# Editing an antibody against a septum formation-related protein

The target is a septum formation-related domain-containing protein from Actinomycetes, possibly just one domain of it.

Target sequence: MSDGETNESAVVPCSEPHGYEVYHEFELADGEFPGSEAIQEEVLDKCVPEFGTFVGLAYEESSLDLTWYEPTQESWDSGNDRLVQCLVLDPAGDVEGSLEGAAR

Starting antibody Fv, numbered sequentially along each chain: VH: EVQLLESGGGLVQPGGSLRLSCAASGFPITLFAMSWVRQAPGKGLEWVSAISSKGGSTYYADSVKGRFTISRDNSKNTLYLQMNSLRAEDTAVYYCVKNLGFGAPIYFNAFDSWGRGTTVTVSS VL: QSVLTQPPSVSEAPGQRVTIACSGSSSNIGGGHVSWYQQLPGKAPTLLIYYDNERPSGVSDRFSGSKSGTSASLAISGLQSEDEADYYCAADDKILNGAVFGGGTKVTVL

In silico complex, binder last:
Amino acid sequence: MSDGETNESAVVPCSEPHGYEVYHEFELADGEFPGSEAIQEEVLDKCVPEFGTFVGLAYEESSLDLTWYEPTQESWDSGNDRLVQCLVLDPAGDVEGSLEGAAR
Amino acid sequence: EVQLLESGGGLVQPGGSLRLSCAASGFPITLFAMSWVRQAPGKGLEWVSAISSKGGSTYYADSVKGRFTISRDNSKNTLYLQMNSLRAEDTAVYYCVKNLGFGAPIYFNAFDSWGRGTTVTVSS
Amino acid sequence: QSVLTQPPSVSEAPGQRVTIACSGSSSNIGGGHVSWYQQLPGKAPTLLIYYDNERPSGVSDRFSGSKSGTSASLAISGLQSEDEADYYCAADDKILNGAVFGGGTKVTVL
Repeated sequence: MSDGETNESAVVPCSEPHGYEVYHEFELADGEFPGSEAIQEEVLDKCVPEFGTFVGLAYEESSLDLTWYEPTQESWDSGNDRLVQCLVLDPAGDVEGSLEGAAR
Repeated sequence: EVQLLESGGGLVQPGGSLRLSCAASGFPITLFAMSWVRQAPGKGLEWVSAISSKGGSTYYADSVKGRFTISRDNSKNTLYLQMNSLRAEDTAVYYCVKNLGFGAPIYFNAFDSWGRGTTVTVSS
Repeated sequence: QSVLTQPPSVSEAPGQRVTIACSGSSSNIGGGHVSWYQQLPGKAPTLLIYYDNERPSGVSDRFSGSKSGTSASLAISGLQSEDEADYYCAADDKILNGAVFGGGTKVTVL
């Protein structure tokens, strides 16, 4: 089963316990691969504010943490990958259900 | 401008204790894992300890485990290292360092900002 | 003994290229990424290279990094007197659950 597809409409995975939840996505501008430092600046600009909206508490005040998936040089060049996914997680461990509105 | 300013070093006898502080400015430390790195006189760099951005995870080199405690107070933008049961081999300059990335997971080896260091001397 | 192995010193004339090897294992370099640091005499270290081959803003493109298997290399092209310093490689170590450093390499400009 290939990763990342929801086109298996008859068998769409139900929400399962996961370490991460996607709460926002955006695409990087086309062009040369920007490198990790530039991507981090975009993440600070776009993922951190949206965390507050999604969770109901600003990142700096929350007990929850964030990470992201980003393109690699290889996926950028060969896969035309421009997607950044903002992910929220609970440092205490996997959760069931959504962290939307958790306000913690 | 990112700045890290260590304090709390000094001369102490073996078996003694010291608490190091690192005042950060120019960024909120709650976004980043933070570490302590030390350098004995005339020697190389040694990673000592790290703490996750939210403080839920702490990590220690085997040489200090059980004797040192890393902590952070994100509301004061400050990192700490409590050093107990000090030994002569703990003599070093101690650097407060900021991880390049933020959030989780932790990459322990990428430190984009370093303080000037504070000197700890453990001597009879 | 440092976990990562570097030569203790290298020397070259101005304008030349030097390389500094960093040897590790599958628990560190082989399974992760390498950073490089420059420490000028009497100063704190500064980051030169992260993620094997990326340079922070403000670091000259005369510095480059590479990684293959369990080894990494830092190259300095167009060597200048200002490059005289100690250079350290670093990696995460999955067994030690933290960072490990090389022993450092002193670069001398002849």

Every structure and every effect on binding described here is computed, not measured.

## Heavy-chain loops CDR-H2 and CDR-H3

Q: Heavy-chain G101, in CDR-H3, only grazes target Q40. What does G101S do?

A: Predicted affinity is essentially unchanged, so the starting design remains the template. Serine also just brushes Q40, and is probably too short to reach another partner.

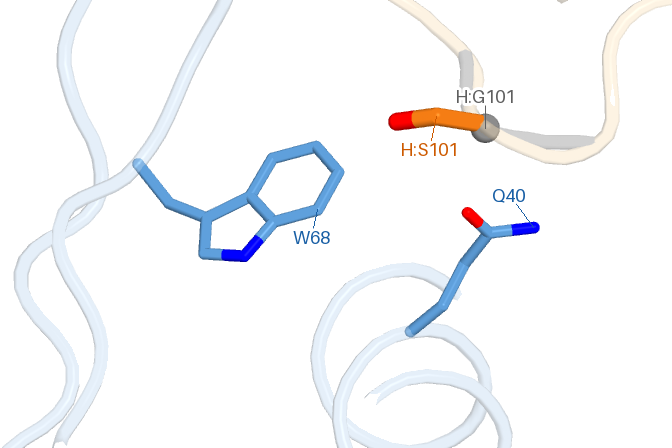
Heavy-chain G101S near Q40 and W68, with the old side chain gray, the new one orange and target residues blue. Only one of the repeated predictions is pictured each time, with dashes for its possible hydrogen bonds; a bond that most other predictions lack is treated as absent in the text.

Q: Heavy-chain S53, in CDR-H2, hydrogen-bonds to target D65. How does S53K compare?

A: The mutant performs about equally in silico, and the template stays. In a shifted pose, lysine lies against D65 and bonds to the backbone of target L66. Heavy-chain T30 and L31 gain contacts while heavy-chain F102 leaves target V43, L44 and L66, so gains and losses may cancel.

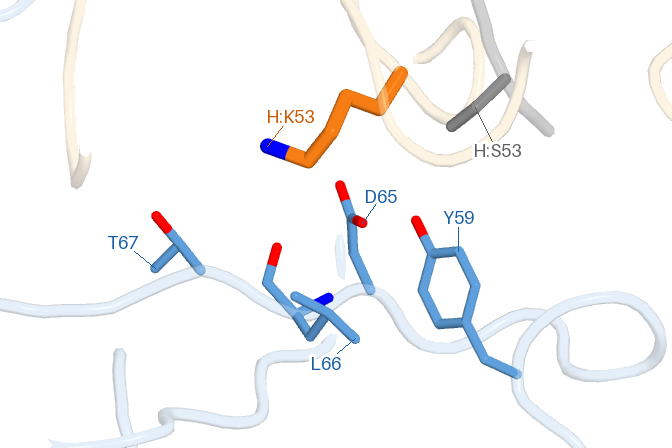
Heavy-chain S53K with target Y59, D65, L66 and T67.

Q: Heavy-chain I106, in CDR-H3, has no lasting contact with the target. What follows from I106H?

A: The mutant is less likely to bind, by the model, and is dropped. It cannot be placed reliably on the target. Contacts do not explain this, though isoleucine may support the loop's shape.

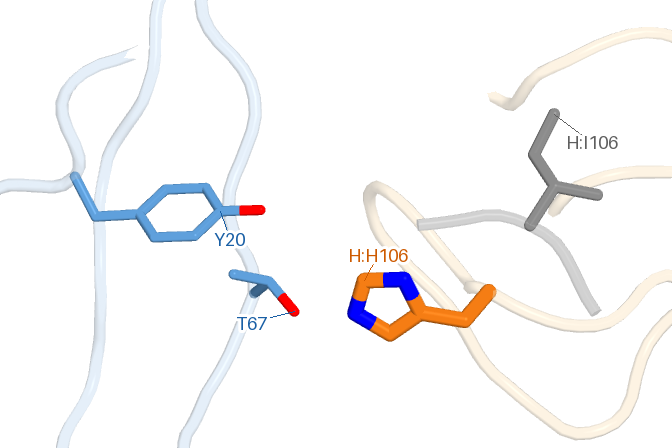
Heavy-chain I106H with target Y20 and T67.

Q: Heavy-chain G103, in CDR-H3, lightly touches target Y59, D65 and L66. What happens with G103K?

A: Predicted affinity decreases, and the template stands. No dependable pose emerges. Although an aspartate is nearby, the loop may lack room for lysine or need glycine's flexibility.

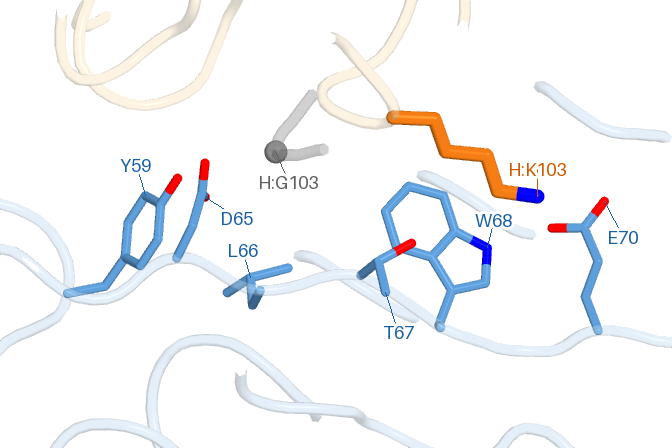
Heavy-chain G103K laid onto the template's pose, with target Y59, D65, L66 and W68.

Q: Heavy-chain K54, in CDR-H2, hydrogen-bonds to the backbone of target Y59, S62 and L64, and rests against Y59 and D65. How does K54V fare?

A: It is inferior by the score and is set aside. Its pose is uncertain. Valine is short and has no amino group to offer backbone carbonyls, so the edit probably removes an anchor.

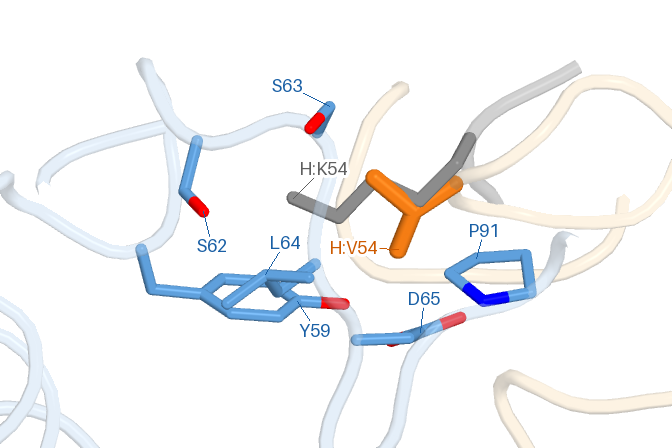
Heavy-chain K54V laid onto the template's pose, with target Y59, S62, L64 and D65.

## CDR-H1, CDR-L2 and CDR-H2

Q: Heavy-chain L31, in CDR-H1, leans on target Y59, and light-chain Y51, in CDR-L2, on target S36. What comes of heavy-chain L31Y + light-chain Y51Q?

A: The modelled interface improves, and this mutant becomes the template. Y31 spans target L44, Y59 and E60 and hydrogen-bonds to E60, while Q51 bonds to S36. The pose moves, and light-chain Y50 loses its bond to the backbone of target E37. Tyrosine plausibly suits a patch that is partly nonpolar and partly acidic, but neither edit is tested alone, so neither can take the credit.

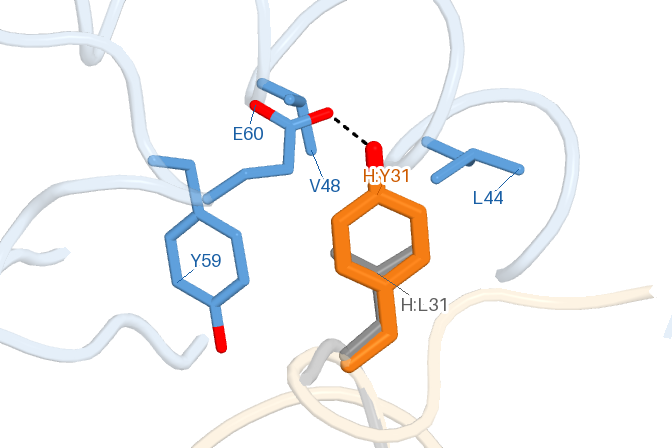
Heavy-chain L31Y with target L44, V48, Y59 and E60.

Q: Heavy-chain S53 still hydrogen-bonds to target D65. What is the effect of S53N?

A: The mutant underperforms in silico and is not kept. Asparagine bonds to both D65 and target Y59, but the pose shifts and heavy-chain A104 loses its contacts with D65 and its backbone pairing with target L66. The added bond may cost more elsewhere than it brings.

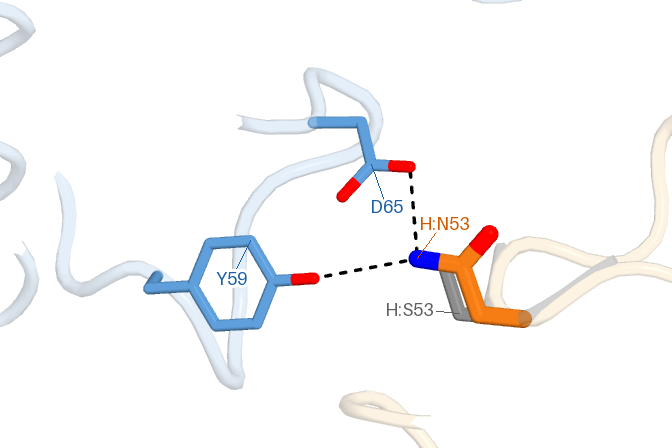
Heavy-chain S53N with target Y59 and D65.

## CDR-H3 and the target strand from D65 to W68

Q: Heavy-chain G101 still makes only glancing contact with target Q40. What does G101R do?

A: Predicted affinity increases, and the edit joins the template. Arginine hydrogen-bonds to target T67 and the backbone of W68, and lies against W68. Heavy-chain L100 and A104 also gain backbone bonds, to target Q40 and T67 respectively. A long side chain with a hydrogen-bonding tip apparently reaches a strand that serine could not.

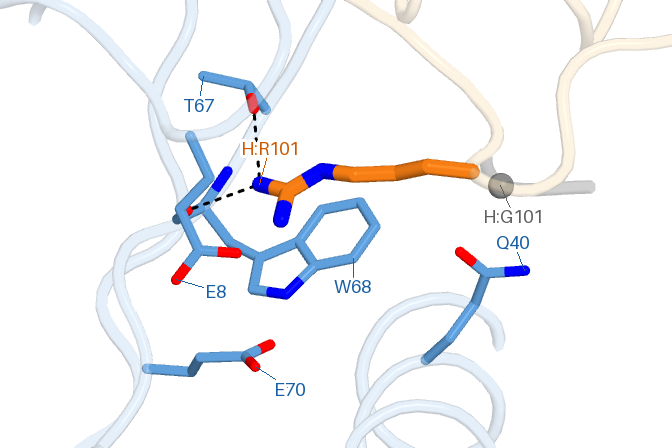
Heavy-chain G101R with target Q40, T67, W68 and E70.

Q: Heavy-chain F102 nestles among target Q40, V43, L44, V48, L66 and W68, with its backbone bonded to Q40. How does F102L compare?

A: This mutant is superior by the score and is the new template. Leucine keeps the backbone bond and the packing with Q40, L44, L66 and W68, but gives up V43 and V48. Contacts alone do not explain the gain; a smaller nonpolar side chain may fit the pocket with less strain.

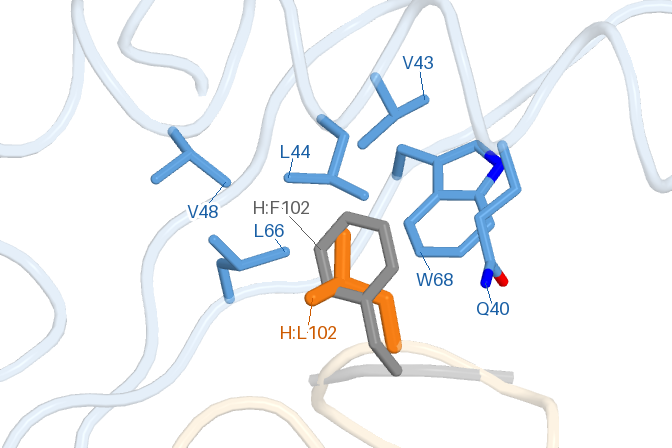
Heavy-chain F102L with target Q40, V43, L44, V48, L66 and W68.

Q: Heavy-chain L102 now sits against target Q40, L44, L66 and W68. What happens with L102S?

A: The modelled interface deteriorates, so leucine stays. Serine merely skims target T67 and W68. The pose shifts, heavy-chain R101 loses its bond to T67, and heavy-chain A104 pairs with the backbone of W68 instead of L66. A small polar residue probably cannot hold the loop in this hydrophobic pocket.

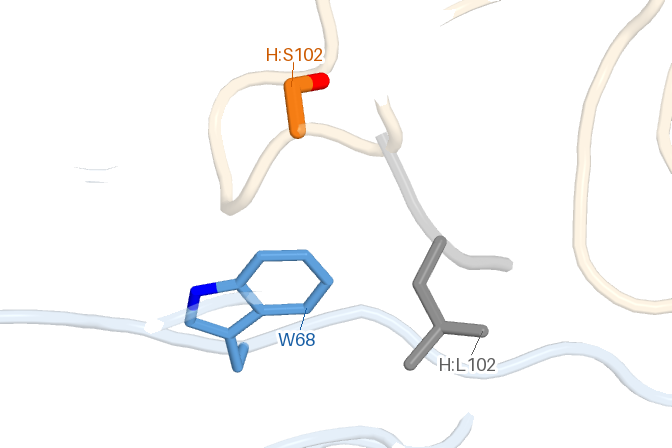
Heavy-chain L102S beside target W68, with the template laid onto the new pose.

Q: Heavy-chain P105 is just in reach of target T67. What follows from P105I?

A: The mutant outperforms the template in silico and replaces it. Isoleucine only brushes target Y20 and T67, and light-chain Q51 loses its bond to target S36. These contacts do not account for the result, though removing proline may let the loop settle more comfortably.

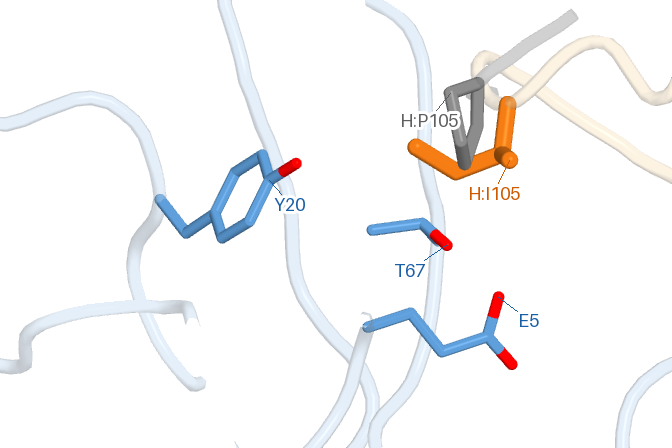
Heavy-chain P105I with target E5, Y20 and T67.

Q: Heavy-chain G103 remains in faint contact with target Y59, D65 and L66. How does G103P fare?

A: Predicted affinity decreases sharply, and glycine is retained. In an altered pose, proline meets target W68 and E70, and its backbone bonds to T67. Heavy-chain L100 and R101 lose their bonds to target Q40 and T67. The rigid ring probably denies the loop a shape that glycine allows.

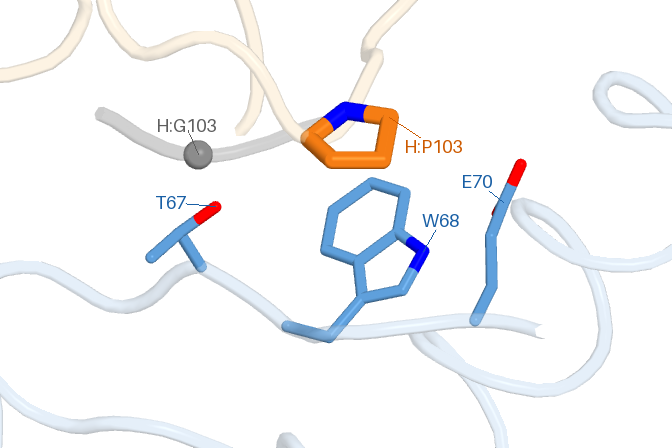
Heavy-chain G103P with target T67, W68 and E70, the template laid onto the new pose.

Q: Heavy-chain L102 occupies the pocket lined by target Q40, L44, L66 and W68. What is the effect of L102Q?

A: By the model, the mutant is far less likely to bind, and it is discarded. The pose changes, and glutamine ends up outside the pocket, touching target S36 and bonding to E70. Glutamine is close to leucine in size, so this result and serine's suggest that the pocket needs a nonpolar occupant.

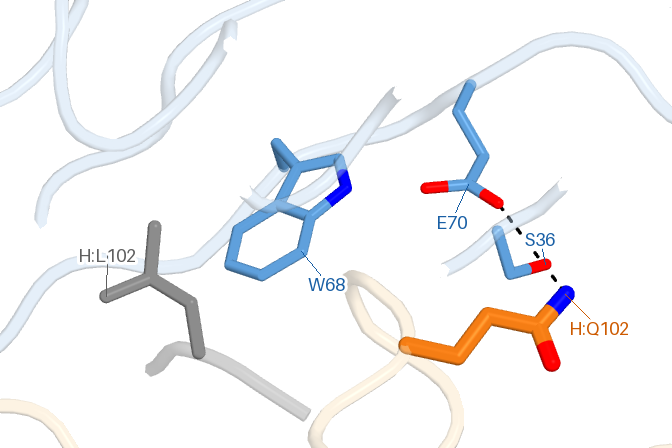
Heavy-chain L102Q with target S36, W68 and E70, the template laid onto the new pose.

Q: Heavy-chain R101 bonds to target T67 and rests on W68, while heavy-chain G103 grazes target Y59, D65 and L66. What comes of R101L + G103Y?

A: The modelled interface deteriorates greatly, and neither edit is kept. The antibody repositions, with L101 against target S36 and Y103 against Y59, L66 and W68. Heavy-chain A104 loses its backbone pairing with L66, and heavy-chain K54 leaves target L64 and P91. Losing arginine, adding bulk at 103, or both could be responsible.

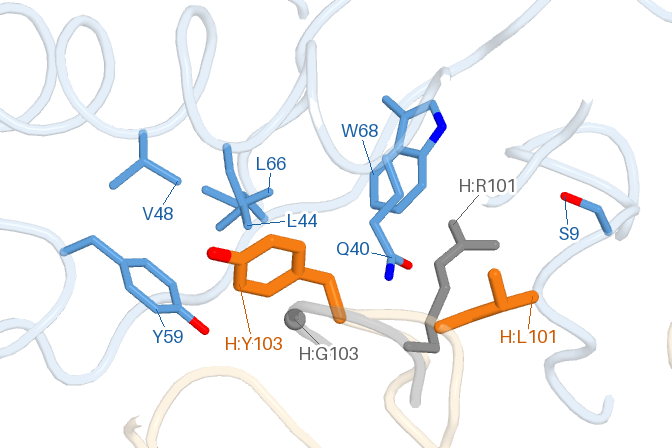
Heavy-chain R101L + G103Y with target Q40, L44, Y59, L66 and W68.

Q: Heavy-chain R101 still engages target T67 and W68. What does R101N do on its own?

A: It underperforms in silico, leaving the template unchanged. The pose shifts and light-chain Q51 regains its bond to target S36, but asparagine only grazes target Q40, as glycine and serine did. Polarity without arginine's reach or charge seems insufficient.

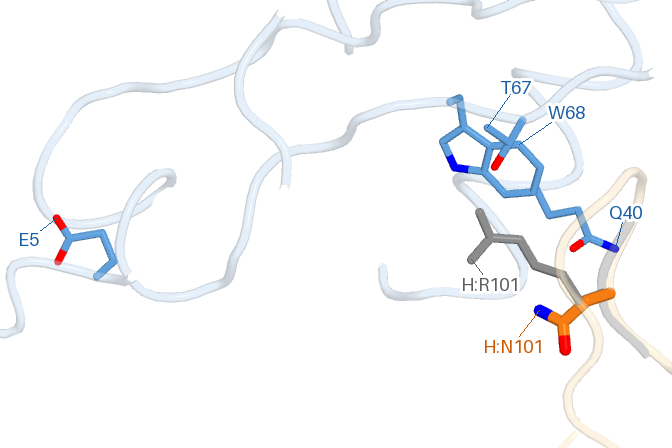
Heavy-chain R101N with target Q40, T67 and W68.

## The whole interface

The best design carries heavy-chain L31Y + G101R + F102L + P105I and light-chain Y51Q. It far outperforms the starting design in silico, and its interface is predicted with confidence.

Final sequence: VH: EVQLLESGGGLVQPGGSLRLSCAASGFPITYFAMSWVRQAPGKGLEWVSAISSKGGSTYYADSVKGRFTISRDNSKNTLYLQMNSLRAEDTAVYYCVKNLRLGAIIYFNAFDSWGRGTTVTVSS VL: QSVLTQPPSVSEAPGQRVTIACSGSSSNIGGGHVSWYQQLPGKAPTLLIYQDNERPSGVSDRFSGSKSGTSASLAISGLQSEDEADYYCAADDKILNGAVFGGGTKVTVL

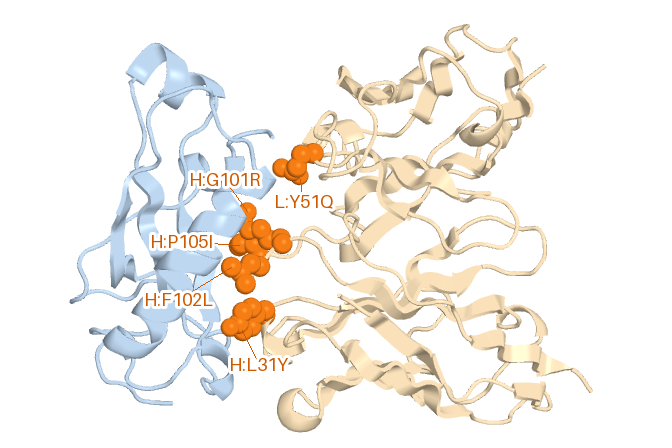
The final complex, with the target pale blue, the antibody pale orange and side chains that differ from the start as orange spheres.

The predictions favor an interface centered on CDR-H3. Heavy-chain 102 needs a nonpolar side chain, leucine over phenylalanine, among target Q40, L44, L66 and W68. Heavy-chain 101 does best with arginine, which reaches target T67 and W68. Glycine is preferred at heavy-chain 103, beside the backbone pairing of heavy-chain A104 with target L66. Isoleucine is favored at heavy-chain 105 and 106, despite little direct contact.

Around this center, the predictions favor lysine at heavy-chain 54 to bond with the target backbone at Y59 and S62, and serine at heavy-chain 53 for target D65, with lysine tolerated. Heavy-chain Y31 covers target L44, Y59 and E60, though its benefit is seen only together with light-chain Q51. Light-chain Y50, E54 and S57 supply hydrogen bonds to target S36 and E37, but are never varied.

On the heavy chain, the predictions argue against polar residues at 102, replacing glycine at 103, shortening 101 or 54, asparagine at 53 and histidine at 106. They also caution against new contacts that come at the expense of the backbone pairing with target L66.